A nanobody against an antibiotic biosynthesis monooxygenase

The surface that this nanobody covered on its target, an antibiotic biosynthesis monooxygenase, was formed by two helical stretches, where charged side chains lay among nonpolar ones. All structures and binding effects here were model predictions, and experiments might show otherwise.

Target sequence: MFIVHVDFDVAPQDRPHALAVLRMEVEDVRALPGCRSFAPYPDPANPSRISIVHEWETTEAFAAYAASEAFARSGEELRPLMTAPPSSRRFDATLIEDRA

Starting nanobody: QVQLQESGGGLVQAGGSLRLSCAASGNTFSIYTEGWYRQAPGKEREFVAAINRKGRAEYADSVKGRFTISRDNAKNTVYLQMNSLKPEDTAVYYCASGAKEYWGQGTQVTVSS

Co-folded model of the target and the binder:
């Protein structure tokens, strides 16, 4: 399993707009081959921070998303709102347990 | 270049309805996310609603369930249907296209108690 954490800052007054852009893409991204989850979150302790957590079956599935029109368009709309370059942390992970 | 023109503002009693329109000139309308924003006196401009190229919409919590955004790509027009209006909704409403790259001049909405 391939896991990606993307974090970036926007001006606090722009965060609702940035989250709306991401949320409007959630269903399309989750429908991509190999997408296990895709979730944007506001940081409740930092009004400038947005985190995106997404999970892919393989690195190839993530690479296909990163090359997609959905990724390019979101980046085009979000980049003017970012106050600094985003961070991206990427993990090769094995699921140990899935408890309800 | 994109020109945006809002219309439909006015004075309305609390509980009433208004429908705002934003007409766009240019061919880029169907590519961009379109949005509505508002600014009350002495406050920062705030997000109200947005709709993407596929017709998916998102709303600010303060208007969810009361306002509806829609788009007509054949007419290059975005609409904001505002129901159950409250005095707190009083503001100048702006239409924007392309992640706030293009803005209209604004239309005043005043909700009296």

Residues were numbered sequentially along each chain, with no antibody scheme. At the start, the binder's framework residues Tyr37 and Phe47 met the target around His17, while CDR2 lay over target Met24 and reached Glu27 and Asp28. Binder Thr33, in CDR1, hydrogen-bonded to target Glu77, and CDR3 touched Asp14, His17 and Glu77. Each round made substitutions in the best design so far, the incumbent, and was judged against it.

Round 1. With N52I in CDR2, the binder was predicted to underperform the incumbent. Asn52 had packed against target Met24 and hydrogen-bonded to its backbone, whereas the variant could not be placed reliably on the target. Isoleucine has no polar group to make that bond, a plausible cause of the loss.

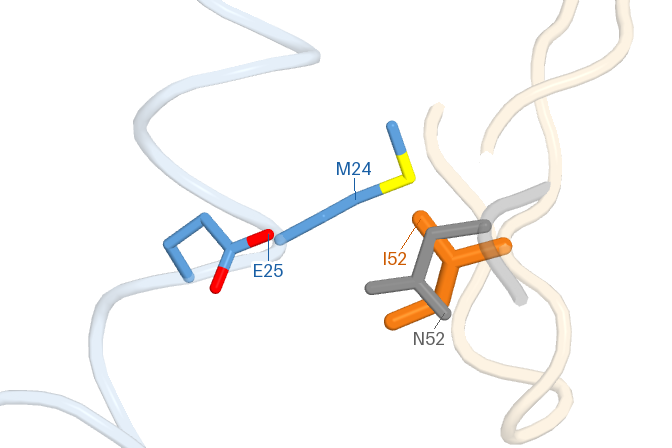
N52I near target Met24 and Glu25, with the old side chain gray, the new one orange and target residues blue. Throughout, dashed lines are the polar contacts of just the one model drawn; the discussion ignores those that don't recur across predictions.

Round 2. When R53N in CDR2 and A99L in CDR3 were engineered in, the target was predicted to find the binder a far looser partner. Arg53 had stood near the like charge of target Arg73, and Ala99 had rested on Glu77. No trustworthy complex emerged. Any relief of repulsion was apparently outweighed, perhaps by leucine's bulk, though neither substitution was tested alone.

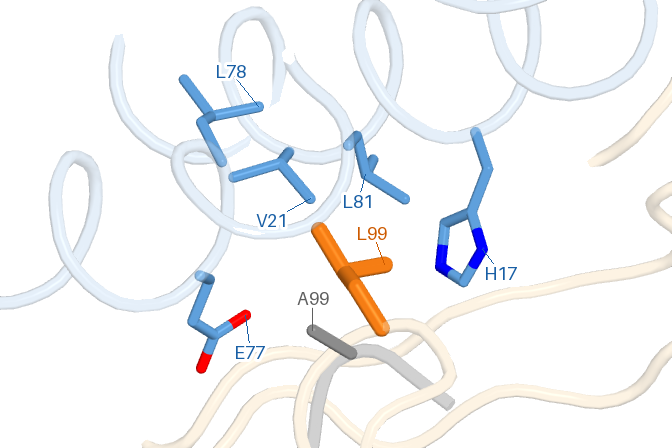
A99L with target His17, Val21, Glu77, Leu78 and Leu81.

Round 3. The N52L and R53H variant showed greatly reduced predicted binding. Its position on the target was uncertain. As in round 1, a hydrocarbon replaced the amide that had bonded to the target's Met24 backbone. That may have contributed, but the simultaneous loss of binder Arg53 prevented a clean attribution.

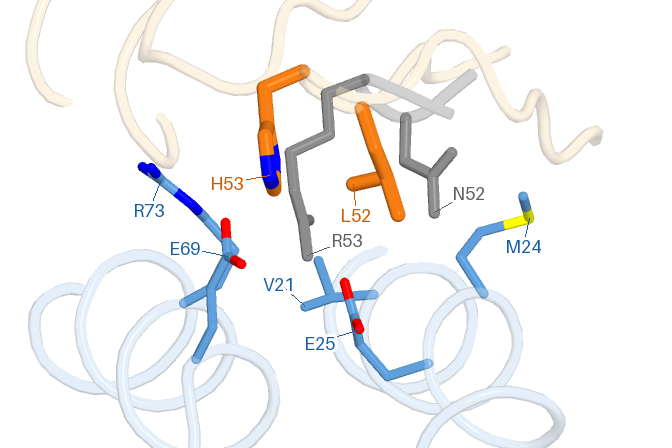
N52L and R53H with target Val21, Met24, Glu25, Glu69 and Arg73.

Round 4. Carrying K54I in CDR2, the binder fell short of the incumbent in the predictions. Lys54 had packed on target Asp28 and formed a salt bridge with it, and the variant found no dependable placement. An exposed carboxylate presumably suited a positive partner better than a nonpolar one.

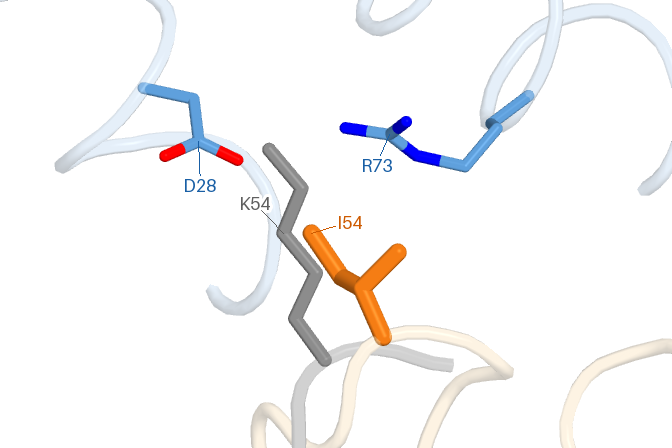
K54I with target Asp28 and Arg73.

Round 5. Introducing A99S gave the target a tighter predicted partner. Ala99 had only packed on target Glu77; serine kept that contact, hydrogen-bonded to the Glu77 backbone and also touched Leu81. The hydroxyl seemed to add a polar attachment at little cost in size. This design became the incumbent.

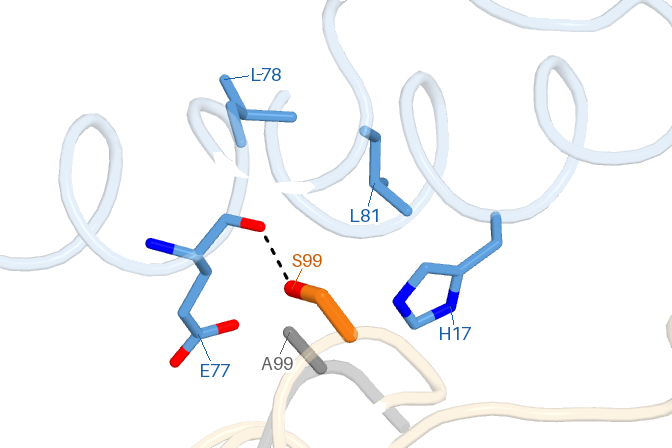
A99S with target His17, Glu77, Leu78 and Leu81.

Round 6. The variant combining R56K in CDR2 with K100Y in CDR3 showed much weaker computed binding. Arg56 had lain on target Met24 and formed salt bridges with Glu27 and Asp28, while Lys100 had paired with Asp14 and packed on His17. The new complex was too uncertain to read. Lysine may span neighbouring acids less well than arginine's broad guanidinium, but tyrosine could equally have been responsible.

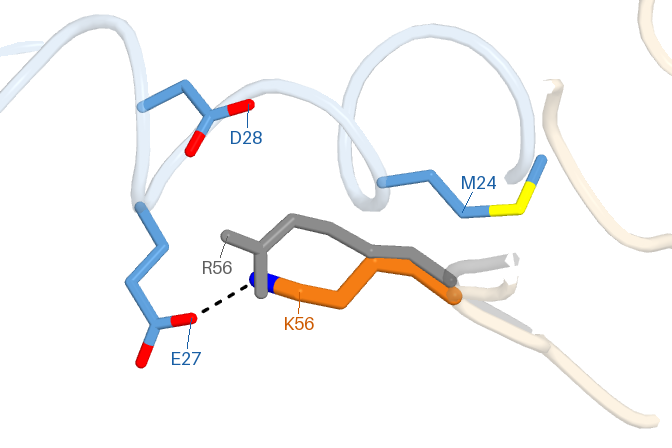
R56K with target Met24, Glu27 and Asp28.

Round 7. With I31G in CDR1 and A50P in CDR2, the binder was predicted to fall far behind the incumbent. Position 31 only grazed target Arg73 and Glu77, before and after, and proline packed on Met24, which alanine had merely brushed in the incumbent. Binder Asn52 gained a hydrogen bond to Glu25 and Glu58 a salt bridge to Arg23, while Lys100 lost its packing on His17. These contacts did not explain so large a decline; glycine's flexibility or proline's rigidity may have disturbed the backbone.

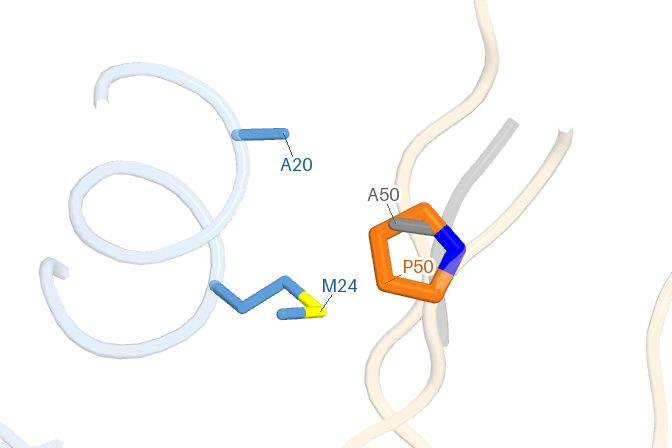
A50P with target Ala20 and Met24.

Round 8. Engineering in R53I and S99L made the binder a much looser partner in the model. In the incumbent, Arg53 formed a salt bridge with target Glu25 and packed on Arg73, so it offered more than the repulsion seen at the start. Neither this bridge nor Ser99's hydrogen bond to target Glu77 was open to the nonpolar replacements, and no credible arrangement resulted. Either loss could have mattered.

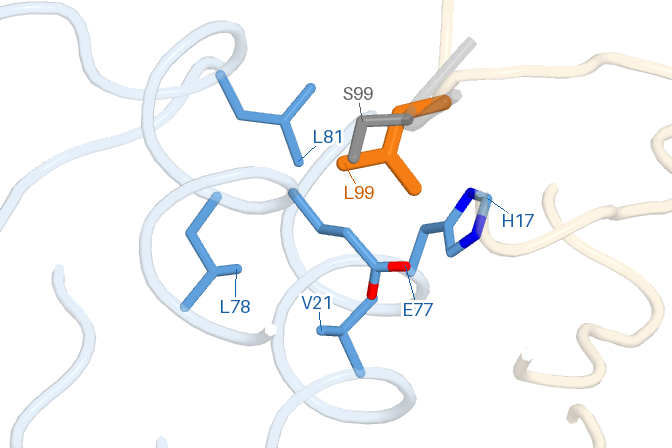
S99L with target His17, Val21, Glu77, Leu78 and Leu81.

Round 9. The G98L variant, altered in CDR3, showed reduced predicted binding. Gly98 had made no steady contact, whereas leucine packed on target His17 and Val21. Binder Lys100, however, lost its own packing on His17. The added bulk may have displaced a useful neighbour, so that new contact brought no net benefit.

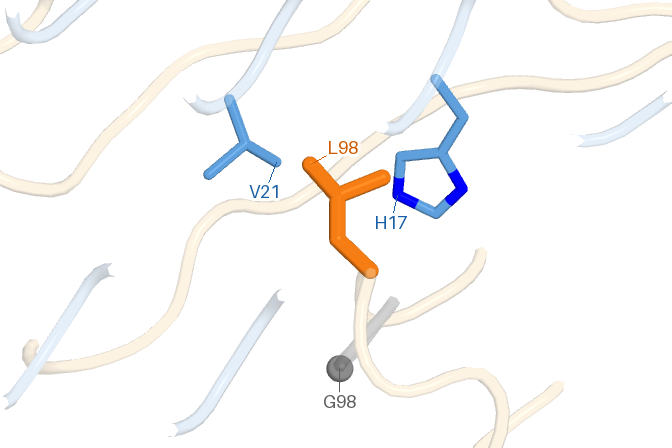
G98L with target His17 and Val21.

Round 10. With E58D in CDR2 and K100R, the binder was predicted to outperform the incumbent. Aspartate retained glutamate's packing on target Ala20, Arg23 and Met24 and added a salt bridge to Arg23. Arginine kept lysine's contacts with Asp14 and His17, while binder Ser99 ceased to pack on Glu77. The shorter acid may have presented its charge better, although its share of the gain was not isolated. Both substitutions were carried forward.

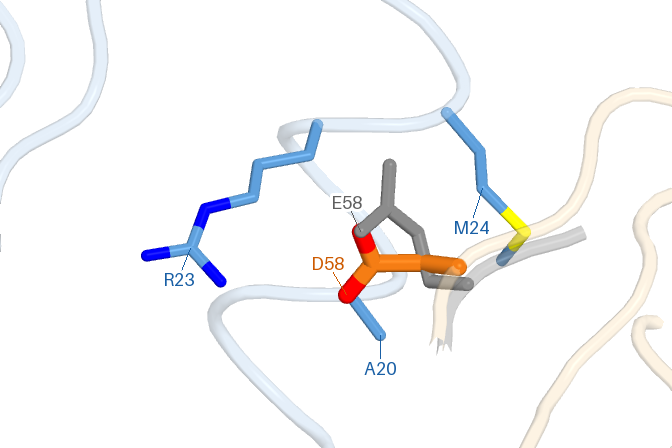
E58D with target Ala20, Arg23 and Met24.

Round 11. Given I31V, the binder was predicted to be an essentially unchanged partner for the target. Both side chains scarcely reached target Arg73, and binder Ser99 regained its packing on Glu77. Trimming a carbon at this peripheral position apparently mattered little, and the incumbent kept Ile31.

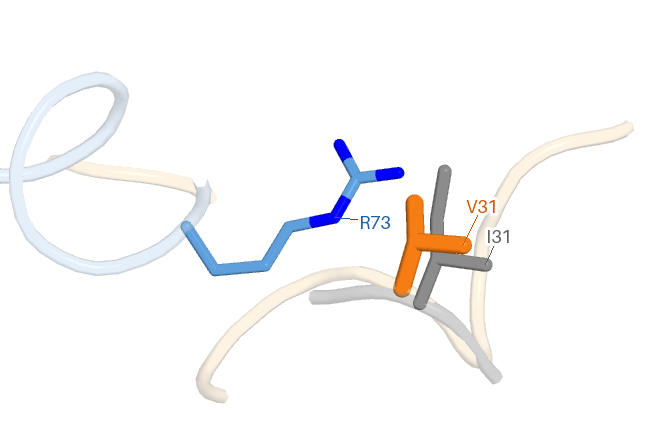
I31V with target Arg73.

Round 12. The I51P variant, altered in CDR2, showed sharply reduced computed binding. Ile51 had hardly touched target Met24, yet the variant could not be positioned with confidence. This residue usually points into a nanobody's core, so proline probably undermined the strand supporting the contact residues.

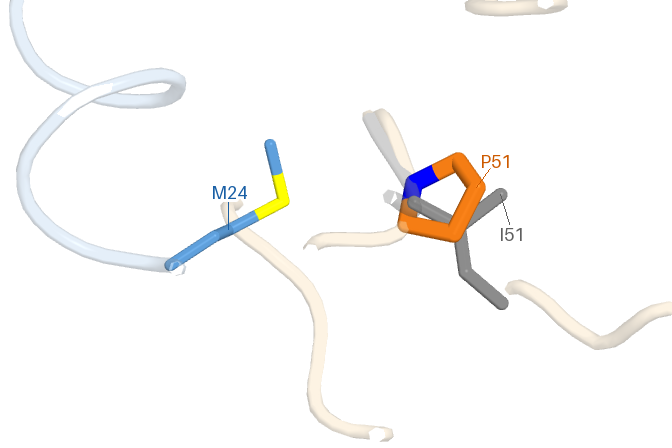
I51P near target Met24, with the variant laid onto the earlier design's pose.

Round 13. Bearing A50R and S99N, the binder greatly underperformed the incumbent in the predictions. Ala50 had packed on target Met24, and Ser99 by then only skimmed Glu76 and Glu77. No reliable complex was obtained. Both replacements were larger, which suggested crowding without showing where it arose.

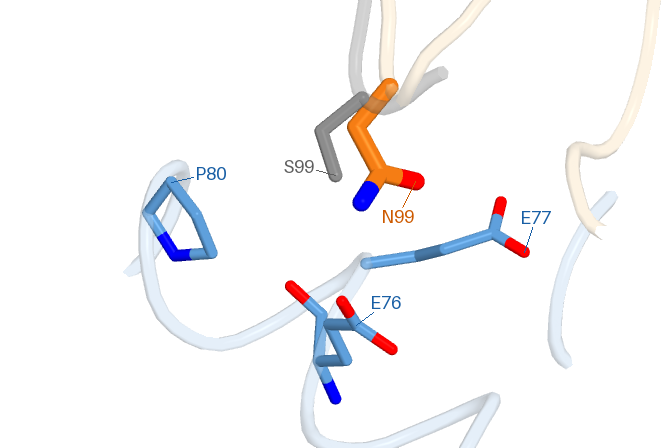
S99N near target Glu76, Glu77 and Pro80, with the variant laid onto the earlier design's pose.

Round 14. With K54N and R100Y engineered in, the target was expected to find the binder a far looser partner. Asn54 made a hydrogen bond to target Asp28 in place of lysine's salt bridge. Tyr100 gave up arginine's salt bridge to Asp14, but hydrogen-bonded to His17 and packed on His17 and Leu81. The weaker pairing with Asp28 was consistent with round 4, though a poor fit of the aromatic ring was also possible.

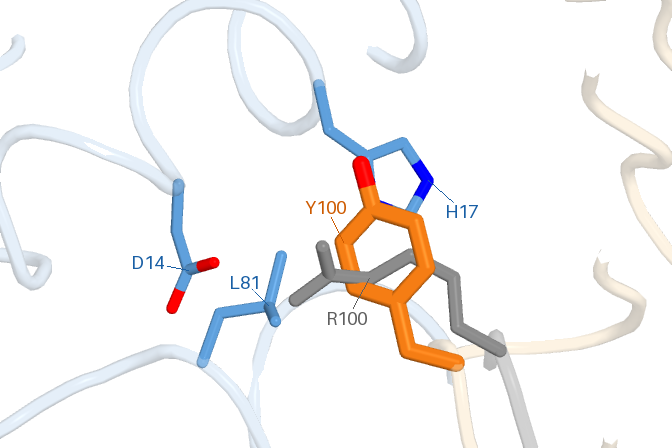
R100Y with target Asp14, His17 and Leu81.

Round 15. The A57I variant, altered in CDR2, showed weaker predicted binding. Isoleucine, like alanine, made only glancing contact with target Met24, and binder Asp58 lost its packing on Arg23. The larger hydrocarbon gained nothing evident and may have nudged its neighbour.

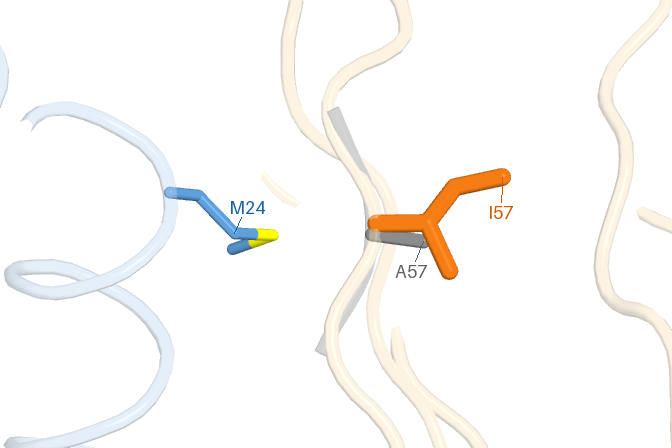
A57I with target Met24.

Round 16. With A57T and R100L, the binder was predicted to surpass the incumbent. Thr57 remained marginal to target Met24. Leu100 surrendered the salt bridge to Asp14, kept the packing on His17 and reached Leu81. Elsewhere, binder Tyr32 gained packing on Arg73 and the Gly98 backbone hydrogen-bonded to His17, while Arg53 lost its salt bridge to Glu25. The Asp14 pairing thus proved dispensable in this setting. Leucine may have fitted by His17 and Leu81 more comfortably than tyrosine, but the gain belonged to both substitutions together, and both were kept.

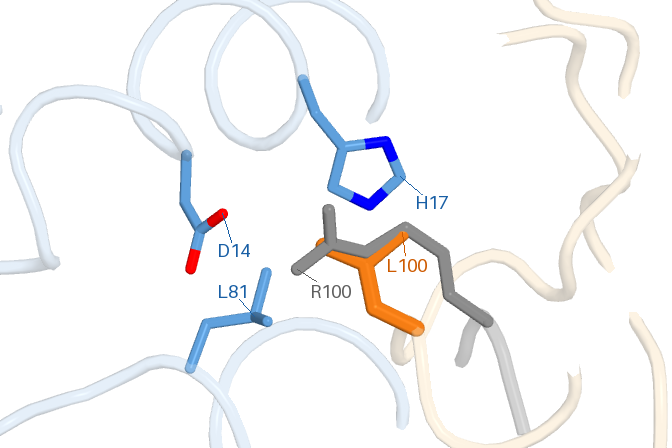
R100L with target Asp14, His17 and Leu81.

This design was the best overall. It differed from the start by A57T, E58D, A99S and K100L, had a confidently modelled interface and was predicted to bind far better.

Final nanobody: QVQLQESGGGLVQAGGSLRLSCAASGNTFSIYTEGWYRQAPGKEREFVAAINRKGRTDYADSVKGRFTISRDNAKNTVYLQMNSLKPEDTAVYYCASGSLEYWGQGTQVTVSS

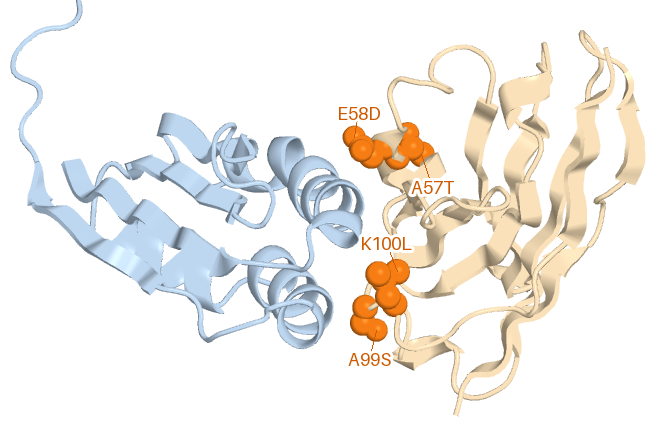
The whole final complex, with the target pale blue, the binder pale orange and side chains that differ from the start as orange spheres.

The predictions favored a binder that covered the target's Met24 and His17 and answered the charges beside them. In CDR2, this meant a small Ala50 against Met24, a polar Asn52 able to hydrogen-bond at Met24 or Glu25, positive Lys54 and Arg56 facing Asp28 and Glu27, and an acidic Asp58 facing Arg23. Binder Tyr37 and Phe47 lay against His17, and Tyr32 and Thr33 against Glu77, though none of these was varied. In CDR3, the favored residues were glycine at 98, serine at 99 beside target Glu77, and leucine at 100 against His17 and Leu81, the last found together with Thr57.

Single substitutions argued against isoleucine at binder positions 52, 54 and 57, leucine at 98 and proline at 51. Paired substitutions gave less certain warnings against replacing Ala50, Arg53 or Arg56, enlarging position 99 beyond serine, and placing tyrosine at 100.